User: How does an antibody grip a site where exposed strand backbone and greasy side chains lie among charged residues? The target is a bacterial ribosomal subunit interface protein.

Target sequence: MRWQMMFDRVATTGDIKEKFAKKFAGLETYLGRMKDKIGVGFVTLSRGERWGYKVKTMMRLPGKEIVAEGKSETLLSAMDETYNKVSREIRQYLERIREKRKR

Starting antibody Fv: VH: EVQLVESGGGLVQPGGSLRLSCAASGFTLSTNFIHWVRQAPGKGLEWVAYINSSMSVNSYADSVKGRFTISADTSKNTAYLQMNSLRAEDTAVYYCARQRPPGRGGPFTIQENNFDYWGQGTLVTVSS VL: DIQMTQSPSSLSASVGDRVTITCRASQSISSALAWYQQKPGKAPKLLIYSASSLQSGVPSRFSGSRSGTDFTLTISSLQPEDFATYYCQQALTSPVTFGQGTKVEIK

Predicted complex (target, then binder):
């Protein structure tokens, strides 16, 4: 599973990529074998219009597109928010697939 | 083969409107960052806007915010730049360009905002 | 916004000369720097990305380097087809910004 990160009005360097990579690697735990069927995921880091930072995440699963957004005073807190939203949607998607297979 | 073809340029009066088109072939436009970059006659390059339809994101240079709108039609593999309230300083050749996708760089890569393919440009002249 | 200061604004050189163009960023952009070549009446062409990586199909006489916020494009042996204007561009973040350009003329 591969991720592309893009910056929009955020000129940060240093370890931010590594922290995002470590956090988003955790999504593979929920996906199992399905991670091999997923194309490239996208993360955009931007400033909020009035305050703080925004992190937007997009990935595609078979038959579902997940787009989630986190917004916070820090990039890392915004990352945590978007990660939690994506993780919840992945779990709901997988539960829906398991229920269909039982039927 | 990757190609980008701009159209829709022309002569327009100040305060007028034009819509530019950027037809893409050889790749899927909606999953890429597509940019507009302009160049006034005899001058340098100025970034205008980008769109990525799949992520539902776009951004504009301050000089065009509120006047220009970038959009895309995925069924036609085409991006658009709607230009309203045109001014003399908007006179330029307008290029569309594809943001270079990252190569092999591991499971998590930064996609730098550089452009590997450009159209040949379309001229917009704003003159009374 | 990140400003890119490019020098010189123009230069003249003979075929076979080593040519160096410099570009300075107003703040750190790590290695997120691109170089473009533009010939009259044509779109820019990507030469170098990530400060030192050669774009596919670009001759090996072109190279790029970085020292802090200072970036250099080098043409090791100038050819007649290298007559053009060269632009640097910070590629770290939007708004994307370009240097003012360097016109290379062949004597």
């Amino acid at each position: 599973m591969r991720w592309q990160m893009m910056f929009d009005r955020v000129a940060t360097t240093g370890d931010i990529k590594e922290k995002f990579a470590k956090k988003f690697a955790g999504l593979e735990t929920y996906l199992g074998r399905m991670k091999d069927k997923i194309g490239v995921g996208f993360v955009t880091l931007s400033r909020g219009e009035r305050w703080g930072y925004k992190v937007k995440t997009m990935m595609r699963l078979p038959g579902k597109e997940i787009v989630a957004e986190g917004k916070s005073e820090t990039l890392l807190s915004a990352m945590d928010e978007t990660y939690n939203k994506v993780s919840r949607e992945i779990r709901q998607y997988l539960e829906r697939i398991r229920e269909k297979r039982k039927r | 083969e990757v190609q980008l073809v701009e159209s829709g340029g022309g002569l327009v009066q100040p305060g007028g409107s034009l819509r530019l088109s950027c037809a893409a072939s050889g790749f899927t436009l909606s999953t890429n960052f597509i940019h507009w970059v302009r160049q006034a006659p005899g001058k340098g390059l100025e970034w205008v806007a980008y769109i990525n339809s799949s992520m539902s994101v776009n951004s504009y240079a301050d000089s065009v915010k509120g006047r220009f709108t970038i959009s895309a039609d995925t069924s036609k593999n085409t991006a658009y730049l709607q230009m309203n309230s045109l001014r003399a300083e908007d006179t330029a050749v307008y290029y569309c360009a594809r943001q270079r996708p990252p190569g092999r760089g591991g499971p998590f890569t930064i996609q730098e905002n550089n452009f590997d393919y450009w159209g040949q440009g379309t001229l917009v002249t704003v003159s009374s | 916004d990140i400003q890119m200061t490019q020098s010189p604004s123009s230069l003249s050189a003979s075929v076979g000369d080593r040519v160096t163009i410099t570009c300075r960023a107003s703040q750190s952009i790590s290695s997120a720097l691109a170089w473009y070549q533009q010939k009259p009446g044509k779109a820019p062409k990507l030469l170098i990305y990530s400060a030192s990586s050669l774009q596919s199909g670009v001759p090996s006489r072109f190279s790029g380097s970085r020292s802090g916020t200072d970036f250099t494009l080098t043409i090791s042996s100038l050819q007649p087809e290298d007559f053009a204007t060269y632009y640097c561009q910070q590629a770290l973040t939007s708004p994307v910004t370009f240097g003012q350009g360097t016109k290379v003329e062949i004597k």

Advisor: It has to repay the cost of stripping water from polar groups while fitting the nonpolar ones. All structures and binding outcomes here are computed, not measured. Numbering runs sequentially along each chain, and residues without a heavy-chain or light-chain label are the target's.

User: The first candidate swaps heavy-chain Tyr50 to Phe and heavy-chain Phe108 to Leu. The tyrosine hydrogen-bonds to Asp8; the phenylalanine sits against Trp3, Met5, Phe20, Ala21 and Phe24. What happens?

Advisor: The calculation favors neither version. The hydrogen bond goes, and leucine loses Phe24 but reaches Lys17, probably covering enough of that greasy patch.

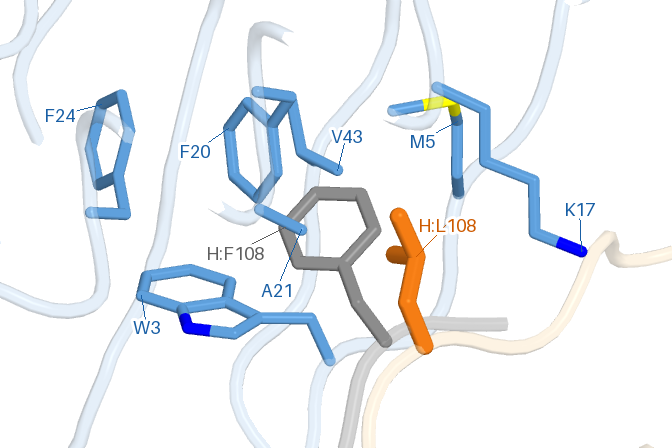
Heavy-chain Phe108 to Leu near Trp3, Phe20 and Phe24, with the old side chain gray, the new orange and target residues blue. In every panel, a dashed line is a polar contact in that particular model; the text counts only contacts that most of the models share.

User: What about heavy-chain Ser54 to Arg, Ser59 to Glu and Asn113 to Leu? The serines hydrogen-bond to Arg60 and Asp8 respectively; the asparagine grazes Met6 and Phe7.

Advisor: The prediction is essentially unchanged. Leucine meets Met6. Arginine pairs with Glu65 and glutamate with Arg9, but like charges nearby, Arg60 and Asp8, may cancel the benefit.

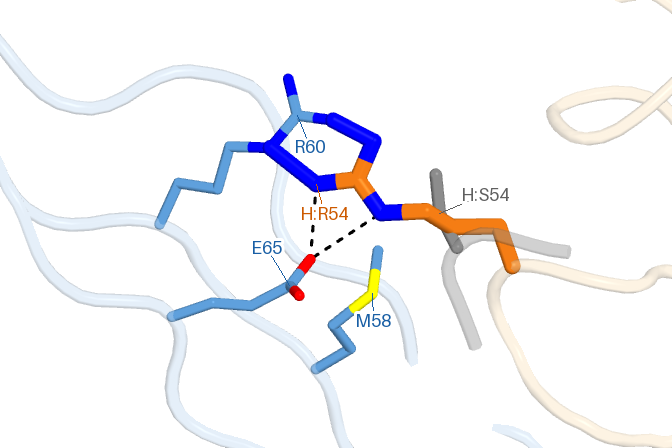
Heavy-chain Ser54 to Arg, with Met58, Arg60 and Glu65.

User: Next come heavy-chain Phe33 to Asp and Pro102 to Asp, which touch Met6 and Gln4 respectively, and light-chain Ser94 to Asn, which bonds to Asp8 and Arg9.

Advisor: It is a draw. Neither aspartate holds a contact, while asparagine makes backbone bonds with Phe7 and Arg9, perhaps compensating.

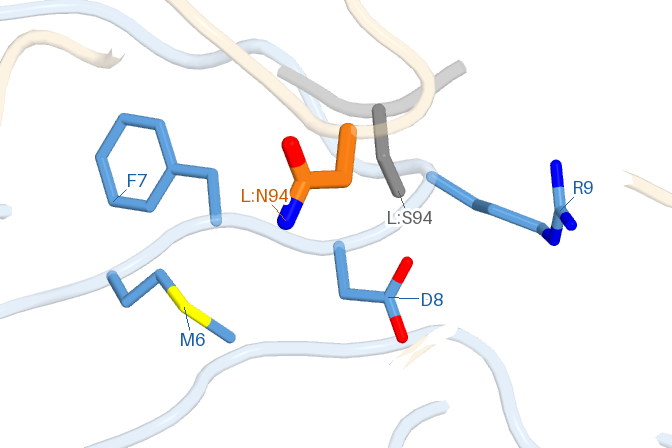
Light-chain Ser94 to Asn, with Phe7, Asp8 and Arg9.

User: And heavy-chain Ser54 to Glu with Gly103 to Thr? The serine bonds to Arg60, the glycine's backbone to Arg2.

Advisor: The calculation has no preference. Glutamate forms a salt bridge with Arg60, possibly offset by lost bonds to Arg2 and Asp8.

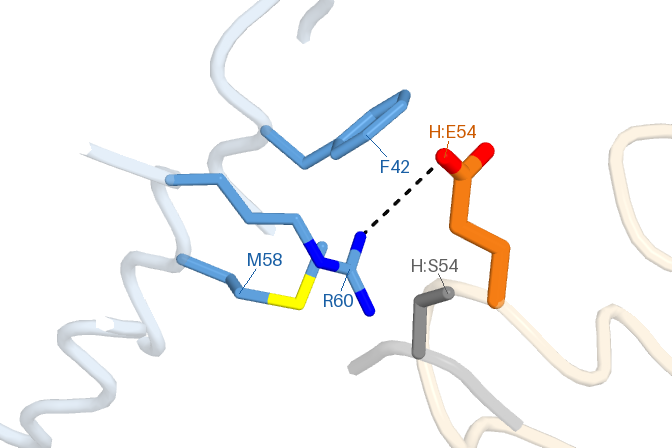
Heavy-chain Ser54 to Glu, with Phe42, Met58 and Arg60.

User: Consider heavy-chain Ser59 to Leu and Gly105 to Asp, plus light-chain Ser94 to Gly. Both serines hydrogen-bond to Asp8; the old glycine brushes Arg2.

Advisor: This candidate is disfavored by the calculation. Both bonds to Asp8 vanish, leucine rests against it, and aspartate only skims Arg2. The new glycine keeps backbone pairing but may leave a gap or loosen its loop.

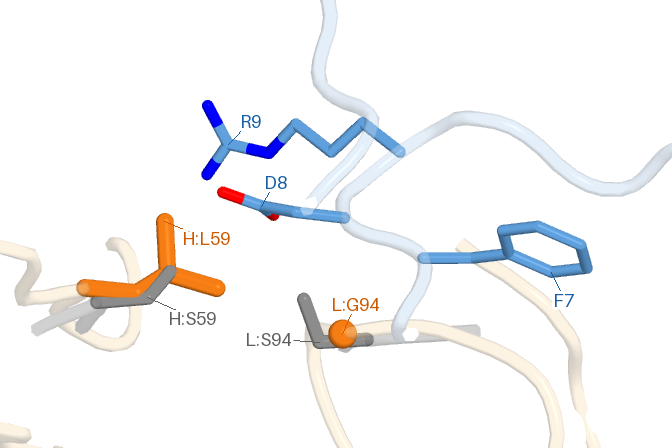
Light-chain Ser94 to Gly and heavy-chain Ser59 to Leu, with Phe7, Asp8 and Arg9.

User: Suppose we swap heavy-chain Phe108 to Tyr, on the Trp3 patch, and light-chain Thr93 to Ser, which bonds to the backbone of Phe7, Arg9 and Val10.

Advisor: The result stays level. Tyrosine retains Trp3, Phe20 and Ala21, so a large uncharged side chain seems acceptable. Serine keeps only a contact with Phe7, and the contacts don't explain why that costs so little.

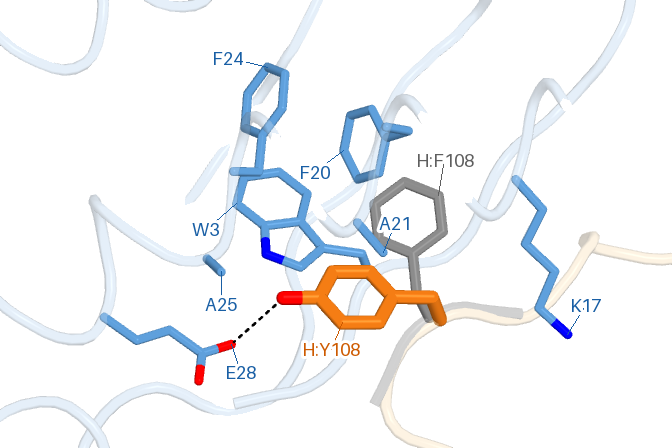
Heavy-chain Phe108 to Tyr, with Trp3, Lys17, Phe20 and Ala21.

User: How about heavy-chain Thr31 to Ser, barely reaching Arg60, and heavy-chain Ser56 to Thr, bonded to Lys56 through backbone?

Advisor: Neither favored nor disfavored. Both contacts persist, as expected from such conservative swaps.

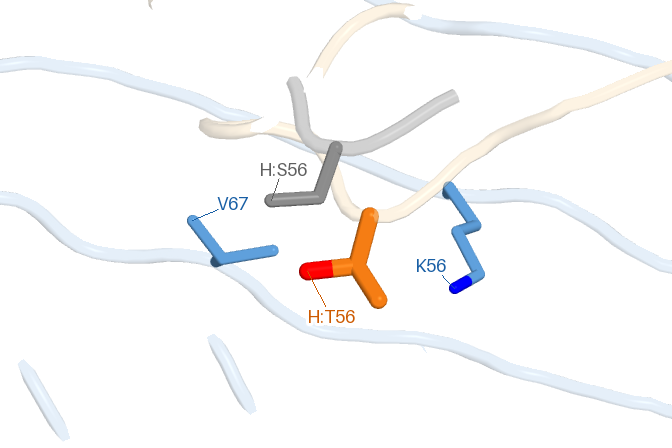
Heavy-chain Ser56 to Thr, with Lys56 and Val67.

User: Now heavy-chain Ser54 to Val, Thr109 to Glu and Phe115 to Leu. The serine bonds to Arg60, the threonine pairs backbones with Trp3 and Met5, and the phenylalanine has no stable contact.

Advisor: The calculation favors this candidate, which becomes the running best. Valine settles on Phe42 and Met58, glutamate preserves the pairing, and leucine stays off the target. Nonpolar burial may outweigh lost bonds to Arg60, Asp8 and Lys56, though no swap is isolated.

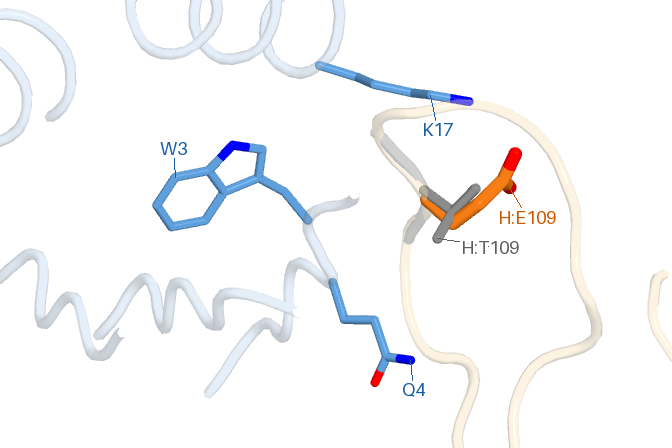
Heavy-chain Thr109 to Glu, with Trp3, Gln4 and Lys17.

User: From there, what of heavy-chain Phe33 to Tyr, against Met6, and heavy-chain Arg104 to Asp, with a backbone bond to Arg2?

Advisor: The pair is disfavored. Tyrosine still touches Met6, whereas aspartate hardly reaches Arg2 despite its opposite charge. Losing that bond may be the cost.

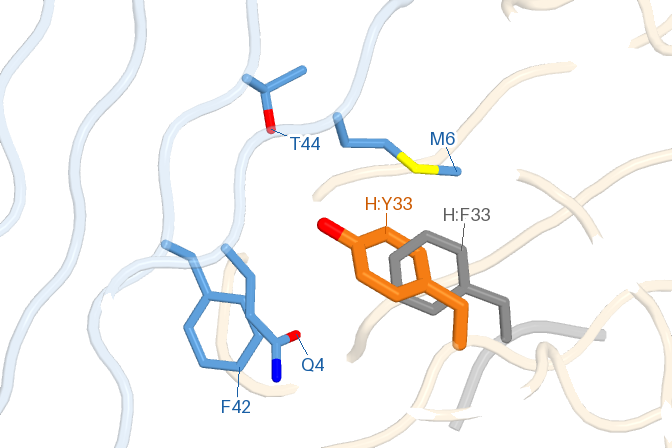
Heavy-chain Phe33 to Tyr, with Gln4, Met6, Phe42 and Thr44.

User: Take heavy-chain Phe33 to Arg, also at Met6, with light-chain Ser94 to His, where serine bonds to Asp8 and Arg9.

Advisor: It ties with the running best. Arginine leaves Met6 to hydrogen-bond with Gln4, while histidine moves against Met6 and Asp8, plausibly an even trade.

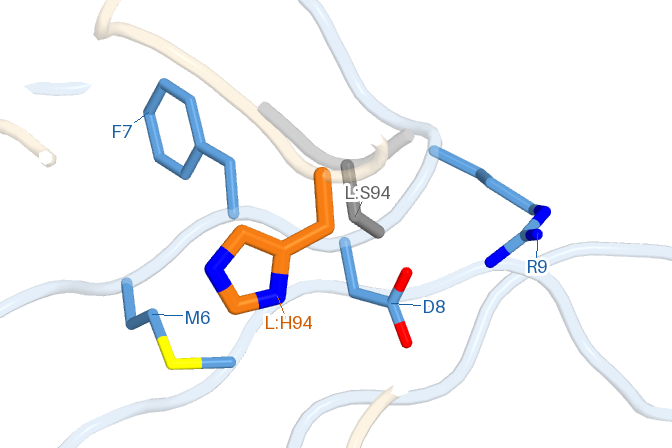
Light-chain Ser94 to His, with Met6, Phe7, Asp8 and Arg9.

User: What if heavy-chain Phe33 to Tyr, on Met6, accompanies heavy-chain Asn52 to Leu, which only grazes Met6?

Advisor: That combination is favored and becomes the running best. Tyrosine keeps Met6, leucine reaches Phe42, and heavy-chain Val57 gains Thr44. Extending nonpolar cover across this strand face is a likely reason.

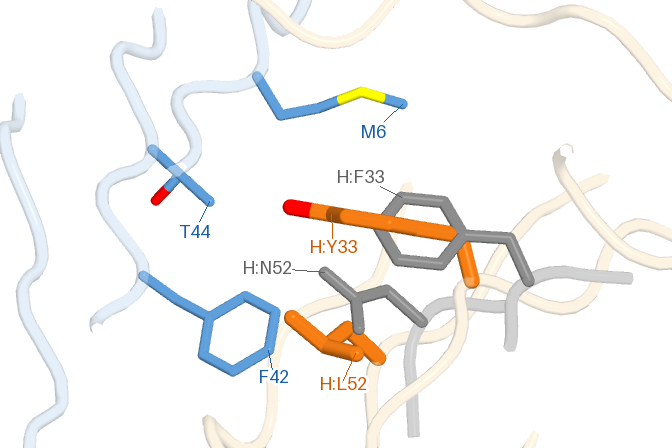
Heavy-chain Phe33 to Tyr and Asn52 to Leu, with Met6, Phe42 and Thr44.

User: Next are heavy-chain Val57 to Ala, Glu109 to Pro and Asn113 to Phe. Valine touches Thr44 and asparagine Met6; glutamate pairs with Trp3 and Met5 and now salt-bridges Lys17.

Advisor: The calculation strongly disfavors them. Phenylalanine retains Met6, but alanine loses Thr44, and proline loses both the Trp3 pairing and the salt bridge. Lacking a backbone NH, proline probably disrupts the strand pairing.

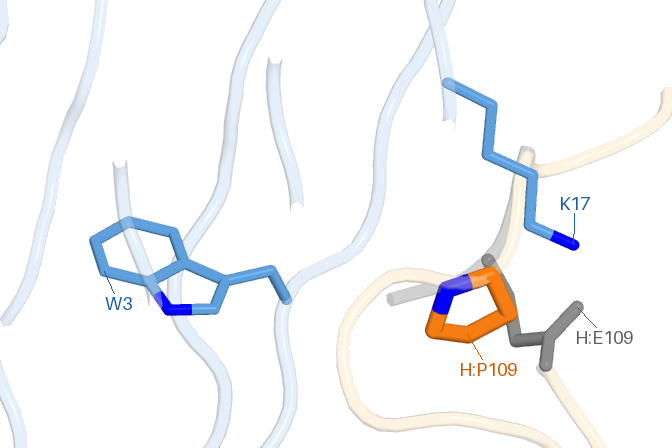
Heavy-chain Glu109 to Pro, with Trp3 and Lys17.

User: And heavy-chain Gln99 to Ala, which touches Met6, with light-chain Ser94 to Val, which bonds to Asp8 and Arg9?

Advisor: Favored by the calculation, both swaps enter the running best. Alanine withdraws from the target, while valine lies against Met6 and Asp8 and pairs backbones with Phe7 and Arg9. Histidine made similar contacts without a gain, so valine's strand-forming shape, or removing the glutamine, may matter.

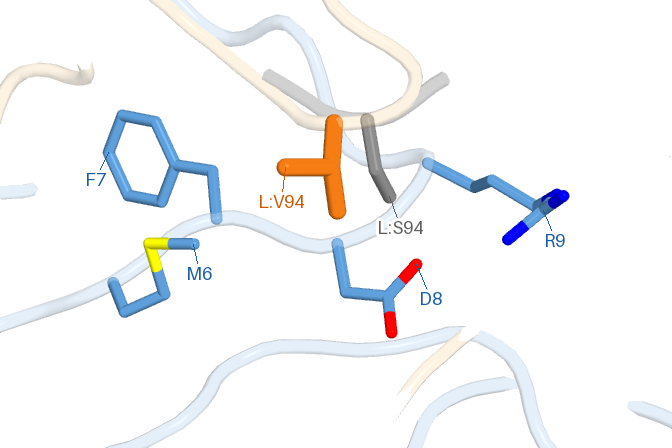
Light-chain Ser94 to Val, with Met6, Phe7, Asp8 and Arg9.

User: Consider heavy-chain Phe108 to Asn and Ile110 to Thr, plus light-chain Ser30 to Asp. Phenylalanine covers the Trp3 patch, isoleucine touches Met5, Phe7 and Lys17, and serine touches Thr13.

Advisor: The prediction disfavors this set. Asparagine loses Trp3, Phe20 and Phe24, threonine loses Met5 while bonding to Lys17, and aspartate leaves Thr13. Small polar groups probably cover this greasy surface poorly.

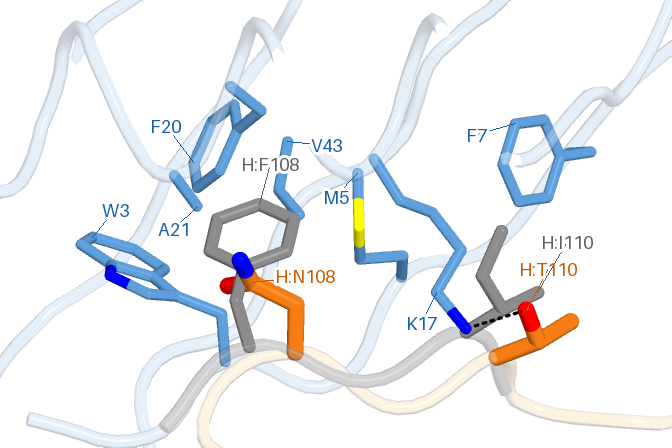
Heavy-chain Phe108 to Asn and Ile110 to Thr, with Trp3, Met5, Phe7 and Phe20.

User: How do heavy-chain Ala99 to Asp and Glu109 to Tyr fare? Alanine makes no contact; glutamate has its backbone pairing and Lys17 bridge.

Advisor: They are disfavored. Tyrosine preserves the pairing but not the salt bridge, and aspartate brings an unpartnered charge near Met6. Either could be responsible.

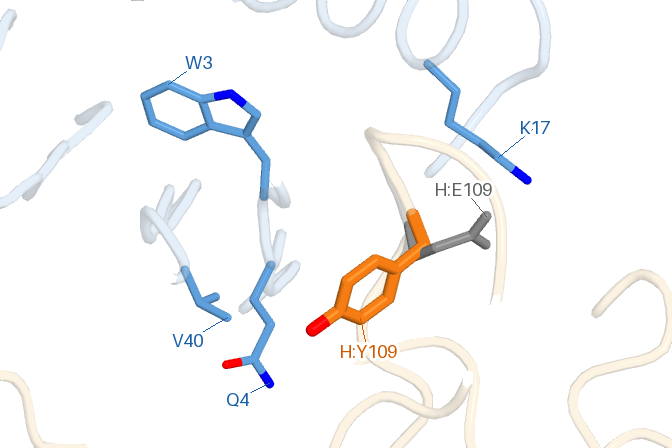
Heavy-chain Glu109 to Tyr, with Trp3, Gln4 and Lys17.

User: What about heavy-chain Ser56 to Asp and light-chain Ile29 to Thr, which now only brush Lys56 and Thr13 respectively?

Advisor: The calculation is indifferent. Aspartate forms no salt bridge and threonine loses contact, suggesting both positions are peripheral.

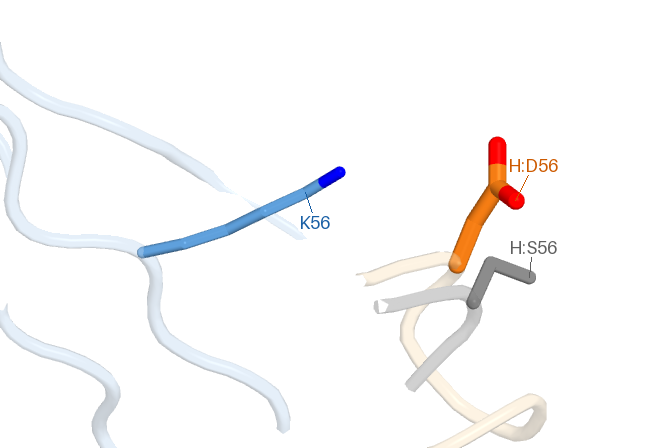
Heavy-chain Ser56 to Asp, with Lys56.

User: And heavy-chain Gly105 to Gln, currently clear of the target, with light-chain Ser30 to Asn, resting on Thr13?

Advisor: No real change is predicted. Glutamine stays clear and asparagine keeps Thr13, so the interface seems undisturbed.

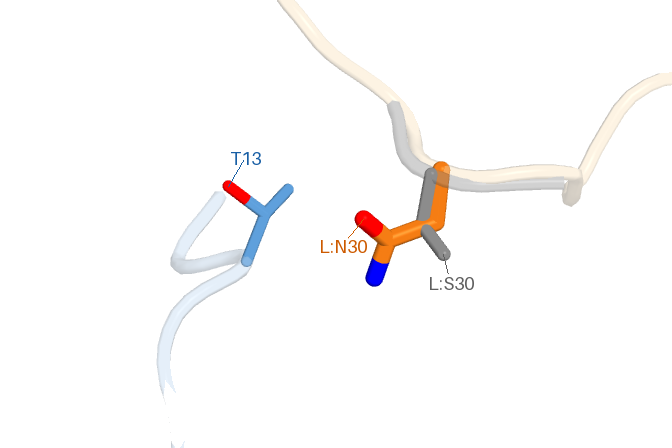
Light-chain Ser30 to Asn, with Thr13.

User: Take heavy-chain Pro102 to Leu, Arg104 to Ser and Phe108 to Arg, which touch Gln4, Arg2 and the Trp3 patch respectively.

Advisor: The calculation disfavors the trio. Leucine keeps Gln4, serine leaves Arg2, and the new arginine misses Met5 and Phe24. The Lys17 salt bridge also disappears. A charge on that nonpolar patch is a plausible penalty.

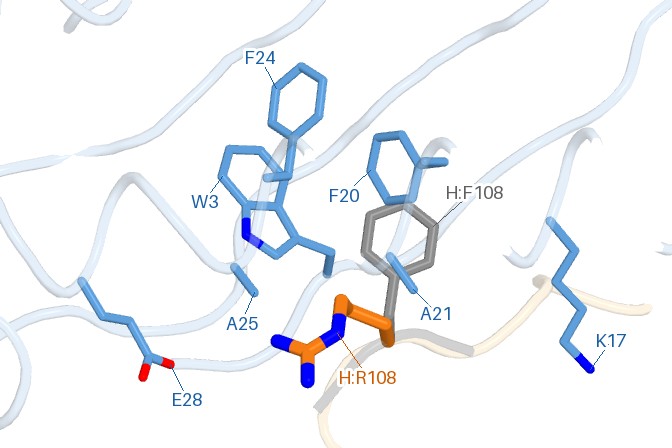
Heavy-chain Phe108 to Arg, with Trp3, Lys17, Phe20 and Phe24.

User: Which design comes out best overall?

Advisor: The one carrying heavy-chain Phe33 to Tyr, Asn52 to Leu, Ser54 to Val, Gln99 to Ala, Thr109 to Glu and Phe115 to Leu, plus light-chain Ser94 to Val. It is strongly favored over the start, with a confidently predicted interface.

Its sequence: VH: EVQLVESGGGLVQPGGSLRLSCAASGFTLSTNYIHWVRQAPGKGLEWVAYILSVMSVNSYADSVKGRFTISADTSKNTAYLQMNSLRAEDTAVYYCARARPPGRGGPFEIQENNLDYWGQGTLVTVSS VL: DIQMTQSPSSLSASVGDRVTITCRASQSISSALAWYQQKPGKAPKLLIYSASSLQSGVPSRFSGSRSGTDFTLTISSLQPEDFATYYCQQALTVPVTFGQGTKVEIK

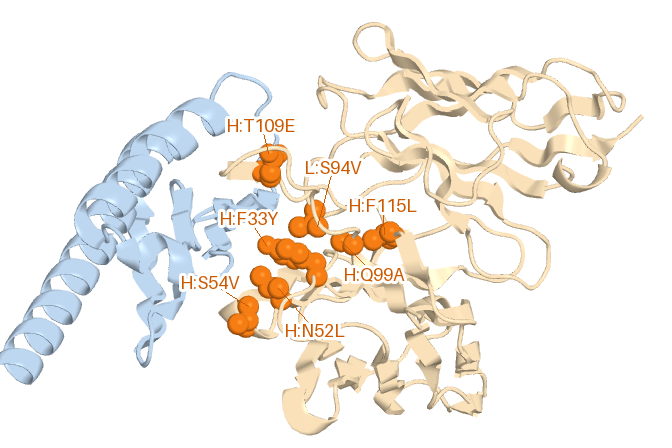
The whole final complex, with the target pale blue, the binder pale orange and side chains differing from the start as orange spheres.

User: So what does this target want from a binder?

Advisor: The predictions favor backbone pairing along Trp3 to Arg9, supplied by heavy-chain positions 107, 109 and 111 and light-chain Val94. Around it they favor nonpolar cover: a large uncharged side chain at heavy-chain 108 over Trp3 and Phe20, heavy-chain Ile110 on Met5 and Phe7, and heavy-chain Leu52, Val54 and Met55 around Phe42 and Met58. Heavy-chain Glu109 suits Lys17, though adding salt bridges elsewhere brings no predicted gain.

Since the swaps come in groups, individual blame is inferred. The predictions argue against proline at heavy-chain 109, small polar or charged residues at heavy-chain 108, aspartate at heavy-chain 99, and glycine at light-chain 94.